# Side chains at the interface of a DNA glycosylase minibinder

The surface covered by this binder centred on a patch of tyrosine, methionine and isoleucine side chains, bordered by helices and loops rich in arginine and lysine. It belonged to a putative 3-methyladenine DNA glycosylase from Bacillus mycoides, and the binder was a helical miniprotein of 88 residues.

Target sequence: MQAPPSFYEGDTLVVAKKLLGHKLVHIVDGIKRSGFIVEVEAYKGPDDKAAHSYGGRRTDRTEVMFGAPGHAYVYLIYGMYHCFNVITAPIGTPQGVLIRALEPVDGIEDMKLARYNKTDITKAQYKNLTNGPGKLCRALGITLEERGVSLQSDTLHIELVPEEDHLSSTHNIIAGPRINIDYAEEAVHYPWRFYYEKHPFVSK

Starting binder: MTKKERKIVRKAKEAAERSVRAYLDLLKQLKGNKKLFPLKKATKRALRSSYAMYEEASNLLGDGDELEEEDIYVAQAYFDPDDEEDRY

The two are predicted to dock like this:
């Protein structure tokens, strides 16, 4: 059951918390890969000094952030790995939610191949399939080709998890400071990272 | 792998990790420096090569990728307006 357009509308902090416990899904060559979202971070430009859109910065890279909610914002860091974000807030307000970690669900064997080029992996390697923003993109095959894609697409979307199966029924949600934004002055202290307490796939 | 081979691979992983950390620190210091842009580009190429070596060695040892989790992410949180990929 795919998340409707209204899921991504409204306050970015509310959307960030709603994302927890649902599945990020990417279908590549007809093969579904998915994971439960266990850690997210909210970025609320133009006032948020941690956001790429701080100060209303509108470049070719950040243009998608100013668009409609429920679209993918993907960027590549140092040519090494991608980060995937869900665009939120109304058109013209450049905000979004970084997906930082997943618990693997569907397509685990393909994730193993994507991450390690083999399927016979150690427990340590399994724990590291999707416990970081770059790791999960590599595991799910999310690249710059997905930038701007609507999350109403058949191939890239959020799949709603029923309440009886939802992680929030068995895990506490913690709000804390975002990771590695030391440059962001007062925004460093904003409690805009949300994650399941003691979940083994949370990145920190 | 033999015990000797594992020791060699561990040395490779440690050397690669030190290089990755040094290059990330250097890129942080080169942020916004247009005069040193050619050095910044060369450093990024070296970083990618060292990271590939780190990943390969880690995979051979059966280790997770602890470096991406902590130190690469720190450097990559920095927005650098002179970095085409960071701007894009």
């Amino acid at each position: 059951m795919q998340a409707p357009p209204s899921f991504y509308e409204g306050d970015t902090l509310v959307v960030a918390k709603k994302l927890l416990g649902h599945k990020l899904v990417h279908i590549v060559d007809g093969i579904k890969r998915s994971g439960f979202i266990v850690e997210v971070e909210a970025y609320k430009g133009p006032d948020d000094k941690a956001a790429h859109s701080y100060g209303g910065r509108r470049t070719d890279r950040t243009e998608v952030m100013f668009g409609a909610p429920g679209h993918a914002y993907v960027y590549l860091i140092y040519g090494m790995y991608h980060c995937f974000n869900v665009i939120t807030a109304p058109i013209g307000t450049p905000q979004g939610v970084l997906i930082r970690a997943l618990e693997p669900v569907d397509g685990i064997e393909d994730m193993k191949l994507a991450r390690y080029n083999k399927t016979d992996i150690t427990k340590a390697q399994y724990k590291n399939l999707t416990n970081g923003p770059g790791k999960l993109c590599r595991a799910l095959g999310i690249t710059l080709e997905e930038r701007g894609v609507s999350l109403q697409s058949d191939t890239l979307h959020i799949e709603l998890v029923p309440e009886e199966d939802h992680l929030s029924s068995t895990h506490n949600i913690i709000a804390g400071p975002r990771i590695n934004i030391d440059y962001a002055e007062e925004a460093v202290h904003y409690p805009w990272r949300f994650y399941y307490e003691k979940h083994p796939f949370v990145s920190k | 792998m033999t015990k000797k081979e594992r020791k060699i691979v561990r040395k490779a992983k440690e050397a690669a990790e030190r290089s990755v950390r040094a290059y990330l620190d250097l890129l942080k210091q080169l942020k916004g420096n247009k005069k040193l842009f050619p050095l910044k580009k060369a450093t990024k190429r070296a970083l990618r090569s060292s990271y590939a070596m780190y990943e390969e060695a880690s995979n051979l040892l059966g280790d997770g990728d602890e470096l991406e989790e902590e130190d690469i992410y720190v450097a990559q949180a920095y927005f650098d307006p002179d970095d085409e990929e960071d701007r894009y």

All structures and binding outcomes here were computed, and none was measured.

In the starting model, binder residues L24, L27, K44 and L47 gathered around target Y78, while L47, R48 and Y51 lay against target M80. The binder's third helix met target I77, Y78 and Y81, and its tail reached target R61. Each trial made one edit to the current lead, the best design up to that point.

Trial 1. The predicted effect of K44V on binding was slightly positive. Both lysine and valine rested against target Y78 from the binder's second helix, although the binder shifted. A compact hydrophobic side chain may have suited the aromatic ring better than a long, charged one. K44V was carried forward.

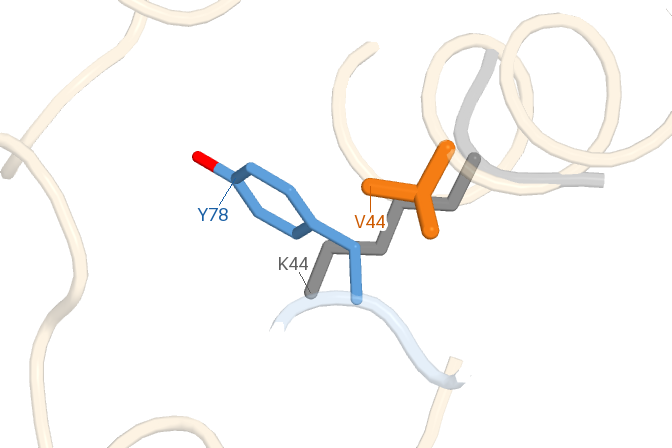
K44V beside target Y78, with the old side chain in gray, the new one in orange and the target in blue. The close-ups each come from a single predicted structure, whose polar contacts are dashed; the text goes by what most predictions agree on, which may be fewer bonds.

Trial 2. With D63E, predicted binding stayed put. This binder loop position only grazed target Q125 with either acid. As the binder moved, its E55 gained a hydrogen bond to target Y81, but its I72 left target M80 and Y81. The edit was dropped.

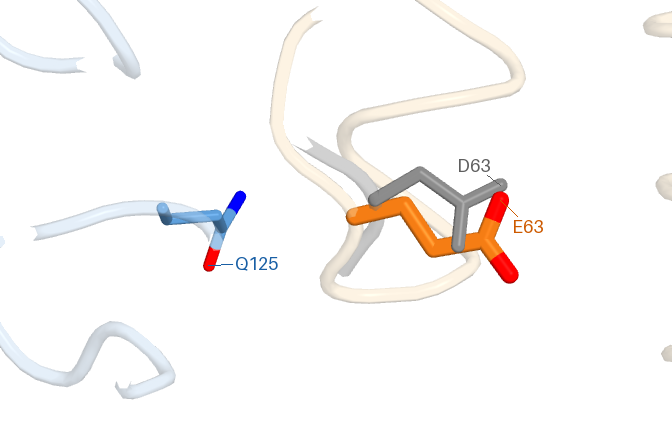
D63E and target Q125.

Trial 3. Judged against the current lead, the D83E variant's modelled hold was neither firmer nor looser. Aspartate in the binder's tail had brushed target R61, and glutamate hydrogen-bonded to it. That bond used the binder's backbone, so the longer side chain probably added little. D83 stayed.

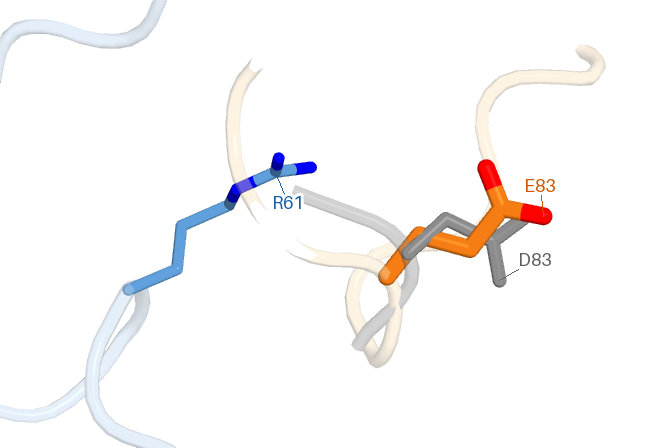
D83E and target R61.

Trial 4. With Q76H present, the binder's grip was expected to hold steady. Glutamine, on the third helix, had hydrogen-bonded to target Y75 and leaned on target I77. In a shifted pose, histidine kept the latter contact and exchanged the former for packing and a backbone hydrogen bond with target Y78. The trade seemed even and was not kept.

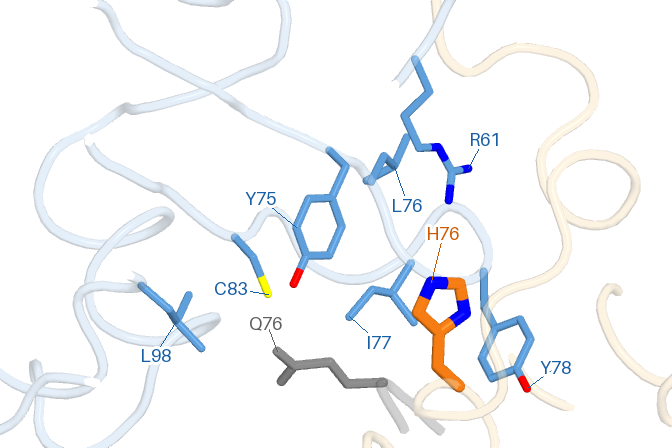
Q76H among target residues including Y75, I77 and Y78.

Trial 5. Q76F was likely a wash, according to the prediction. Phenylalanine could not make glutamine's hydrogen bond, but its ring lay against target H52, R61, Y75 and I77. Meanwhile the binder moved and its F79 lost target H52, so the new packing may partly have replaced old packing. The current lead stood.

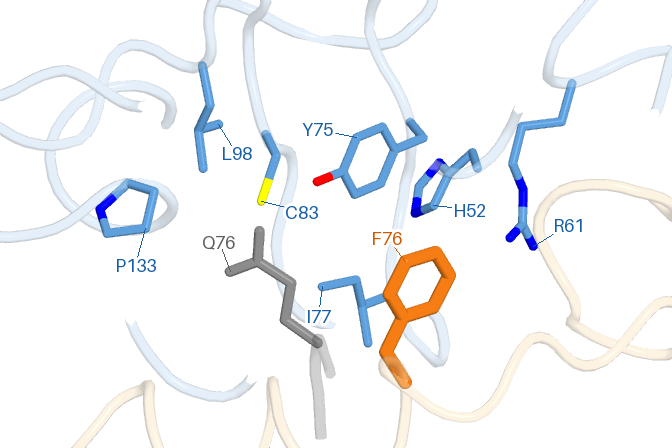
Q76F with target H52, R61, Y75, I77 and their neighbours.

Trial 6. The E84M variant was predicted to keep the affinity of the current lead. Glutamate in the tail had hardly reached target R61, whereas methionine settled against target H52, R61 and Y75. The accompanying shift cost binder Y51 its hydrogen bond to target Y81, among other changes that perhaps cancelled the benefit. E84 was retained.

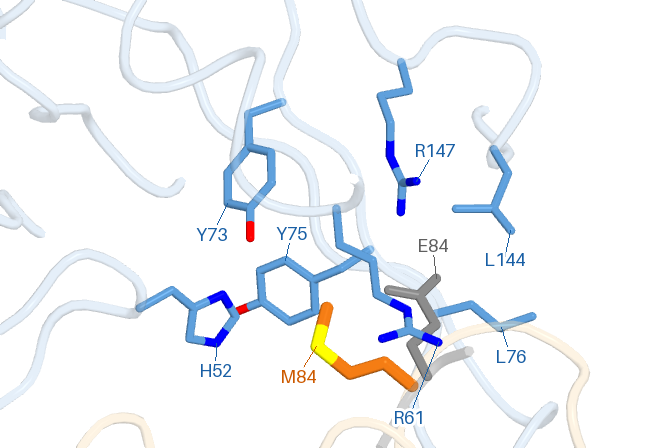
E84M with target residues including H52, R61 and Y75.

Trial 7. The computed effect of Y73W on binding was negative. Tyrosine on the third helix had touched target P133, and tryptophan added target I77, C83 and N180. However, binder R48 and I72 both came away from target M80. Making room for the larger ring may have disturbed more useful packing, and the edit was discarded.

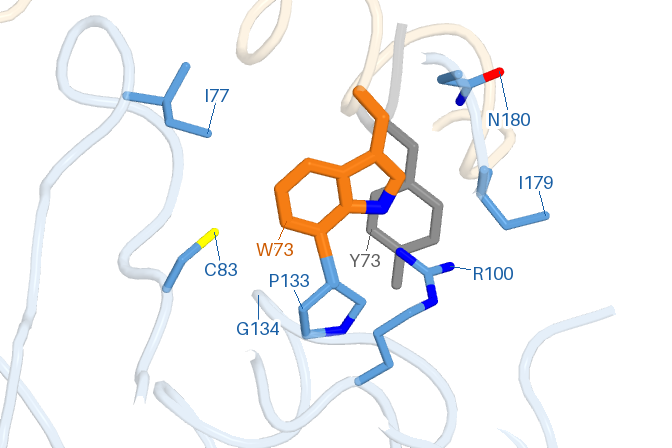
Y73W with target I77, C83, P133, N180 and nearby residues.

Trial 8. For A77V, modelled binding stayed where it was. Alanine on the third helix had faced target N180 and Y183; after the binder shifted, valine faced target H52, Y75 and I77. One patch was apparently swapped for another of similar value, and A77 remained.

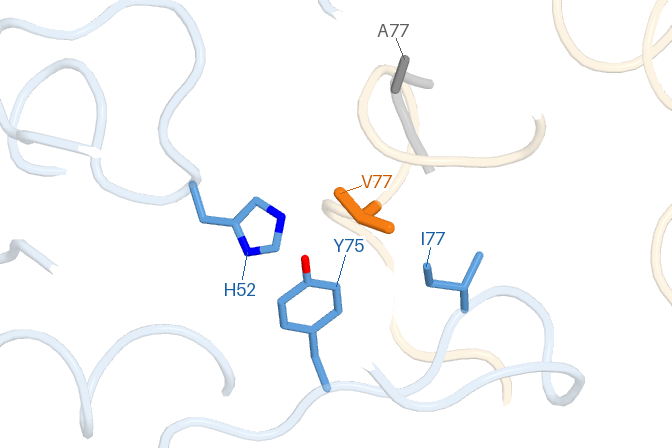
A77V with target H52, Y75 and I77, the old binder overlaid on the new pose.

Trial 9. Compared with the current lead, R48Q had an essentially unchanged predicted hold. Like arginine, glutamine reached from the second helix to hydrogen-bond with the backbone of target Y78 and cover target M80, though it lost target G79 as the pose moved. The positive charge therefore seemed dispensable, but the current lead kept R48.

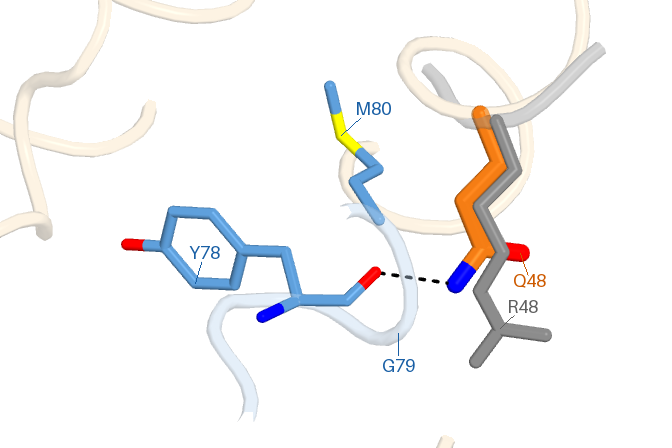
R48Q with target Y78, G79 and M80.

Trial 10. With Q76W in place, the binder's hold was predicted to loosen slightly. The binder shifted, and position 76 left target Y75 and I77 for packing on target Y183 and a backbone hydrogen bond to target Y78. Histidine and phenylalanine had both stayed against target I77, which suggested that tryptophan was too bulky for that spot. It was set aside.

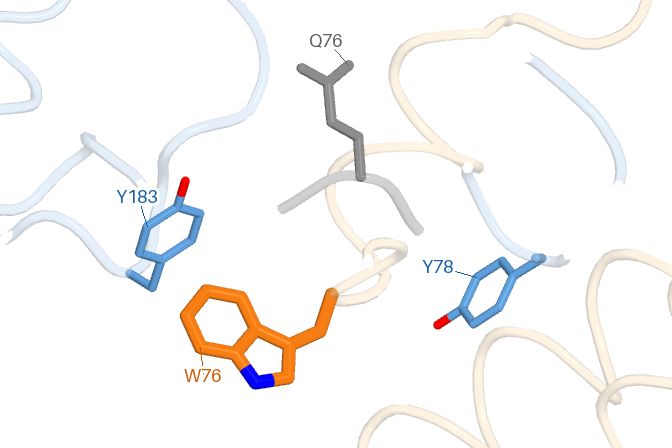
Q76W with target Y78 and Y183, the old binder overlaid on the new pose.

Trial 11. Y51R was likely a slight improvement in computed binding. On the second helix, arginine preserved tyrosine's contact with target M80 and its hydrogen bond to target Y81, as a long carbon chain with a polar tip can. The pose shifted and some packing was lost, including this position's against target Y81, so the contacts did not explain the gain. K44V/Y51R became the current lead.

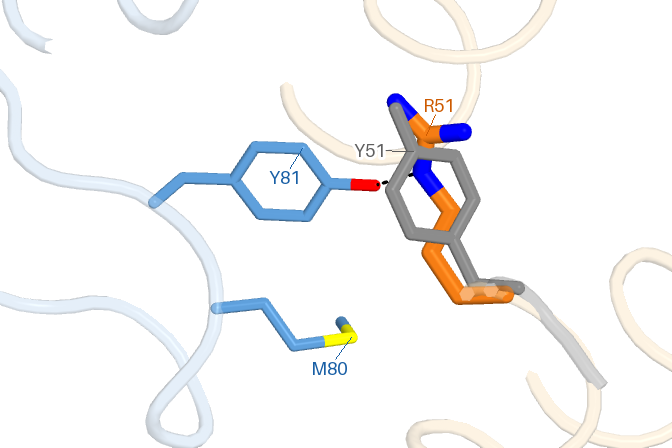
Y51R with target M80 and Y81.

Trial 12. The A75S variant was expected to match the current lead in affinity. Serine on the third helix kept alanine's contact with target I77 and added packing and a hydrogen bond with target Y81. Binder R48 lost target M80, and a hydroxyl must shed water to enter an interface; either could have offset the new bond. A75 stayed.

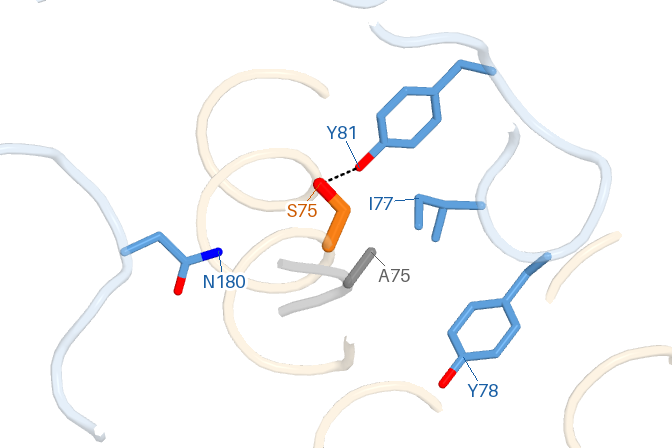
A75S with target I77, Y78, Y81 and N180.

Trial 13. The predicted effect of D71I on binding was positive. Aspartate on the third helix had touched only target Y81, while isoleucine, in an adjusted pose, nestled against target Y78, M80 and Y81. These aromatic and sulfur-containing side chains probably preferred a branched hydrocarbon to a water-loving carboxylate. Binder D63 and D65 also gained hydrogen bonds to target Q125 and Y81, respectively, although binder R51 approached the similarly charged target R138. K44V/Y51R/D71I became the current lead.

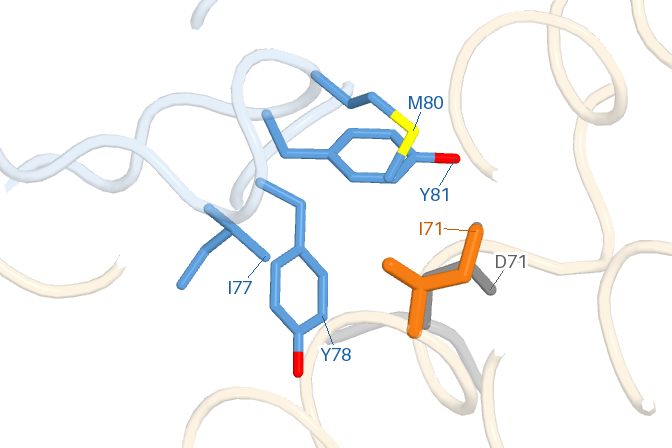
D71I with target I77, Y78, M80 and Y81.

Trial 14. With E69W, computed binding stayed level. Glutamate on the third helix had formed a salt bridge with target R100 and lain against target I179 and K204. Tryptophan gave up the bridge, kept the packing, and added packing and a backbone hydrogen bond with target N180. These changes seemed to balance, and E69 was retained.

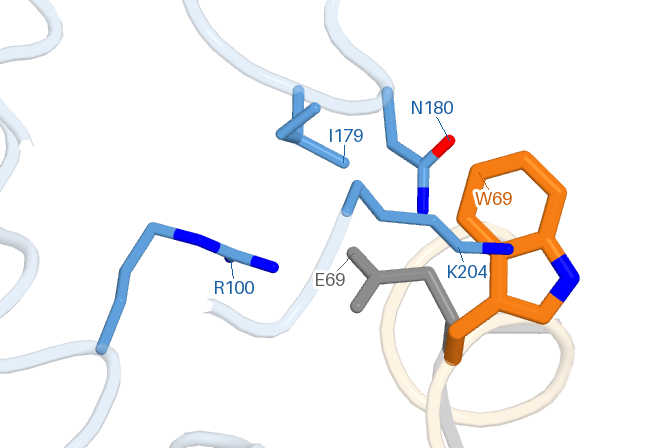
E69W with target R100, I179, N180 and K204.

Trial 15. Judged against the current lead, D63E, now tried alongside R51 and I71, again left the modelled hold about the same. Both acids hydrogen-bonded to target Q125 through the binder's backbone, which plausibly made side-chain length unimportant. The edit was not adopted.

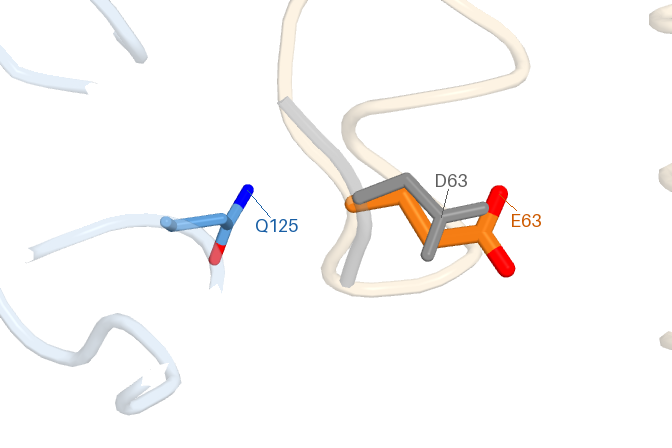
D63E beside target Q125.

Trial 16. With F79L present, the binder's grip was predicted to hold. Phenylalanine, just beyond the third helix, had rested on target R61, and the smaller leucine scarcely reached it. That aromatic contact seemed to contribute little, though rearranged contacts at binder E69 complicated the comparison. F79 remained.

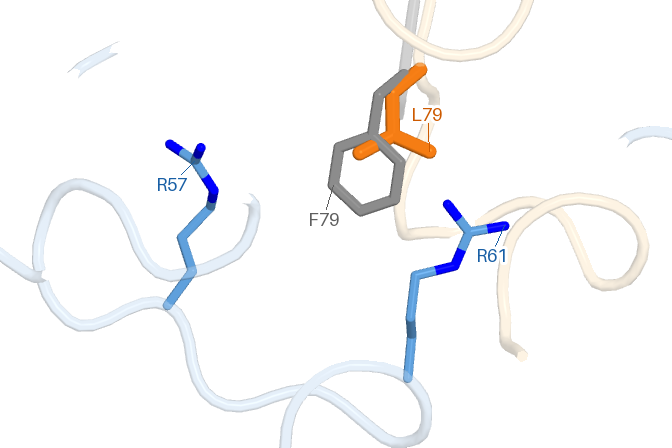
F79L with target R57 and R61.

Trial 17. I71W was likely a setback for predicted binding. Tryptophan kept isoleucine's partners, target Y78, M80 and Y81, and also touched target I77 and hydrogen-bonded to its backbone. Yet binder L47 lost target M80, binder R48 lost its bond to the backbone of target Y78, and binder R51 stopped packing against target Y81. The large ring may have crowded the second helix away, and I71 was kept.

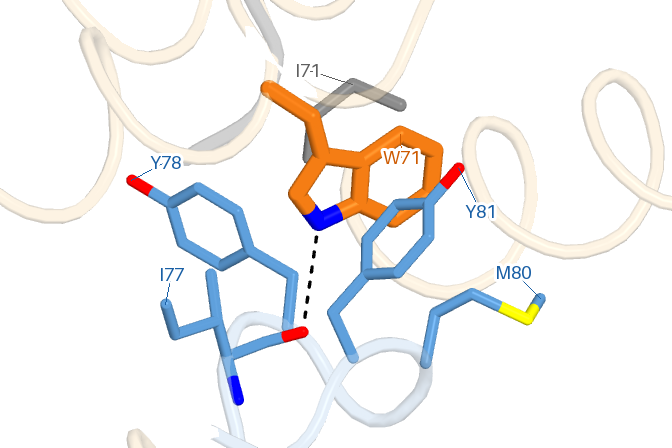
I71W with target I77, Y78, M80 and Y81.

Trial 18. The E69T variant kept the current lead's computed affinity. Threonine lost the salt bridge to target R100 and only skimmed target I179 and N180. With both a large and a small replacement tolerated, glutamate's contacts here probably carried little weight. The current lead was unchanged.

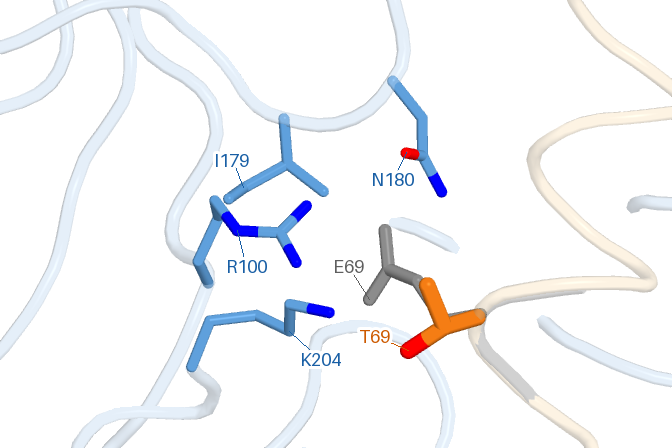
E69T with target R100, I179, N180 and K204.

Trial 19. The modelled effect of V74P on binding was negative. Valine had made only glancing contact with target Y78, while proline met target Y75 and formed a backbone hydrogen bond to target H52. Proline lacks the amide hydrogen that helices rely on, so distortion of the third helix may have outweighed those contacts. The edit was rejected.

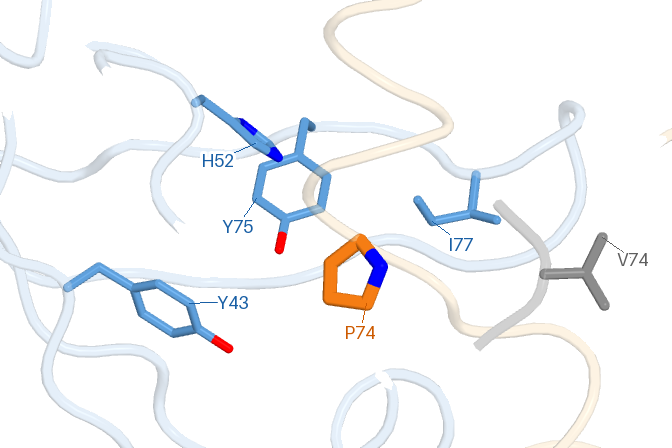
V74P with target Y43, H52, Y75 and I77, the old binder overlaid on the new pose.

The best design of the series was K44V/Y51R/D71I, which ranked far above the start in predicted binding and had a confidently modelled interface.

Final binder: MTKKERKIVRKAKEAAERSVRAYLDLLKQLKGNKKLFPLKKATVRALRSSRAMYEEASNLLGDGDELEEEIIYVAQAYFDPDDEEDRY

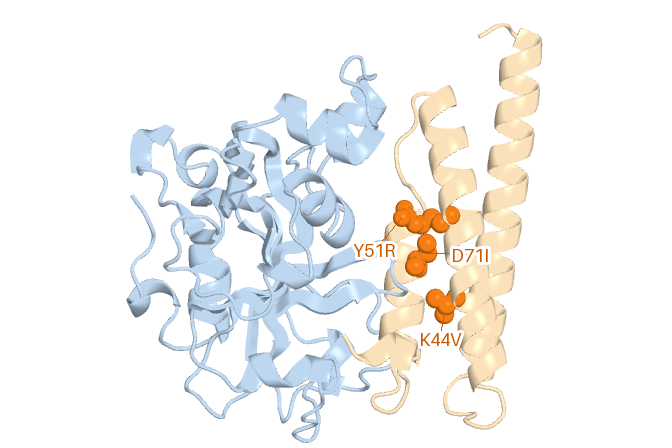
The final complex, with the target in pale blue, the binder in pale orange and the K44V/Y51R/D71I side chains as orange spheres.

What the predictions favored on this target was compact hydrophobic packing around target Y78, M80 and Y81, supplied by binder L27, V44, L47 and I71. Position 71 gave the clearest lesson, with isoleucine ahead of both aspartate and tryptophan. Alongside that patch, the models suited side chains that could both pack and hydrogen-bond: arginine or glutamine at binder position 48, and arginine slightly ahead of tyrosine at 51.

Polar contacts completed the modelled interface, pairing binder E55 with target R138, binder N59 with target Y116, K118 and Q125, binder E68 with the backbone of target G134 and K135, and the tail with target D60 and R61. Binder E55, N59 and E68 were never edited, so their importance remained untested. The substitutions tried at binder positions 63, 69, 75, 77, 79, 83 and 84 made little difference.

The predictions disfavored tryptophan at binder positions 71 and 73, and mildly at 76, as well as proline at 74. They favored a third helix whose side chains filled the available space while leaving the second helix seated on target Y78 and M80.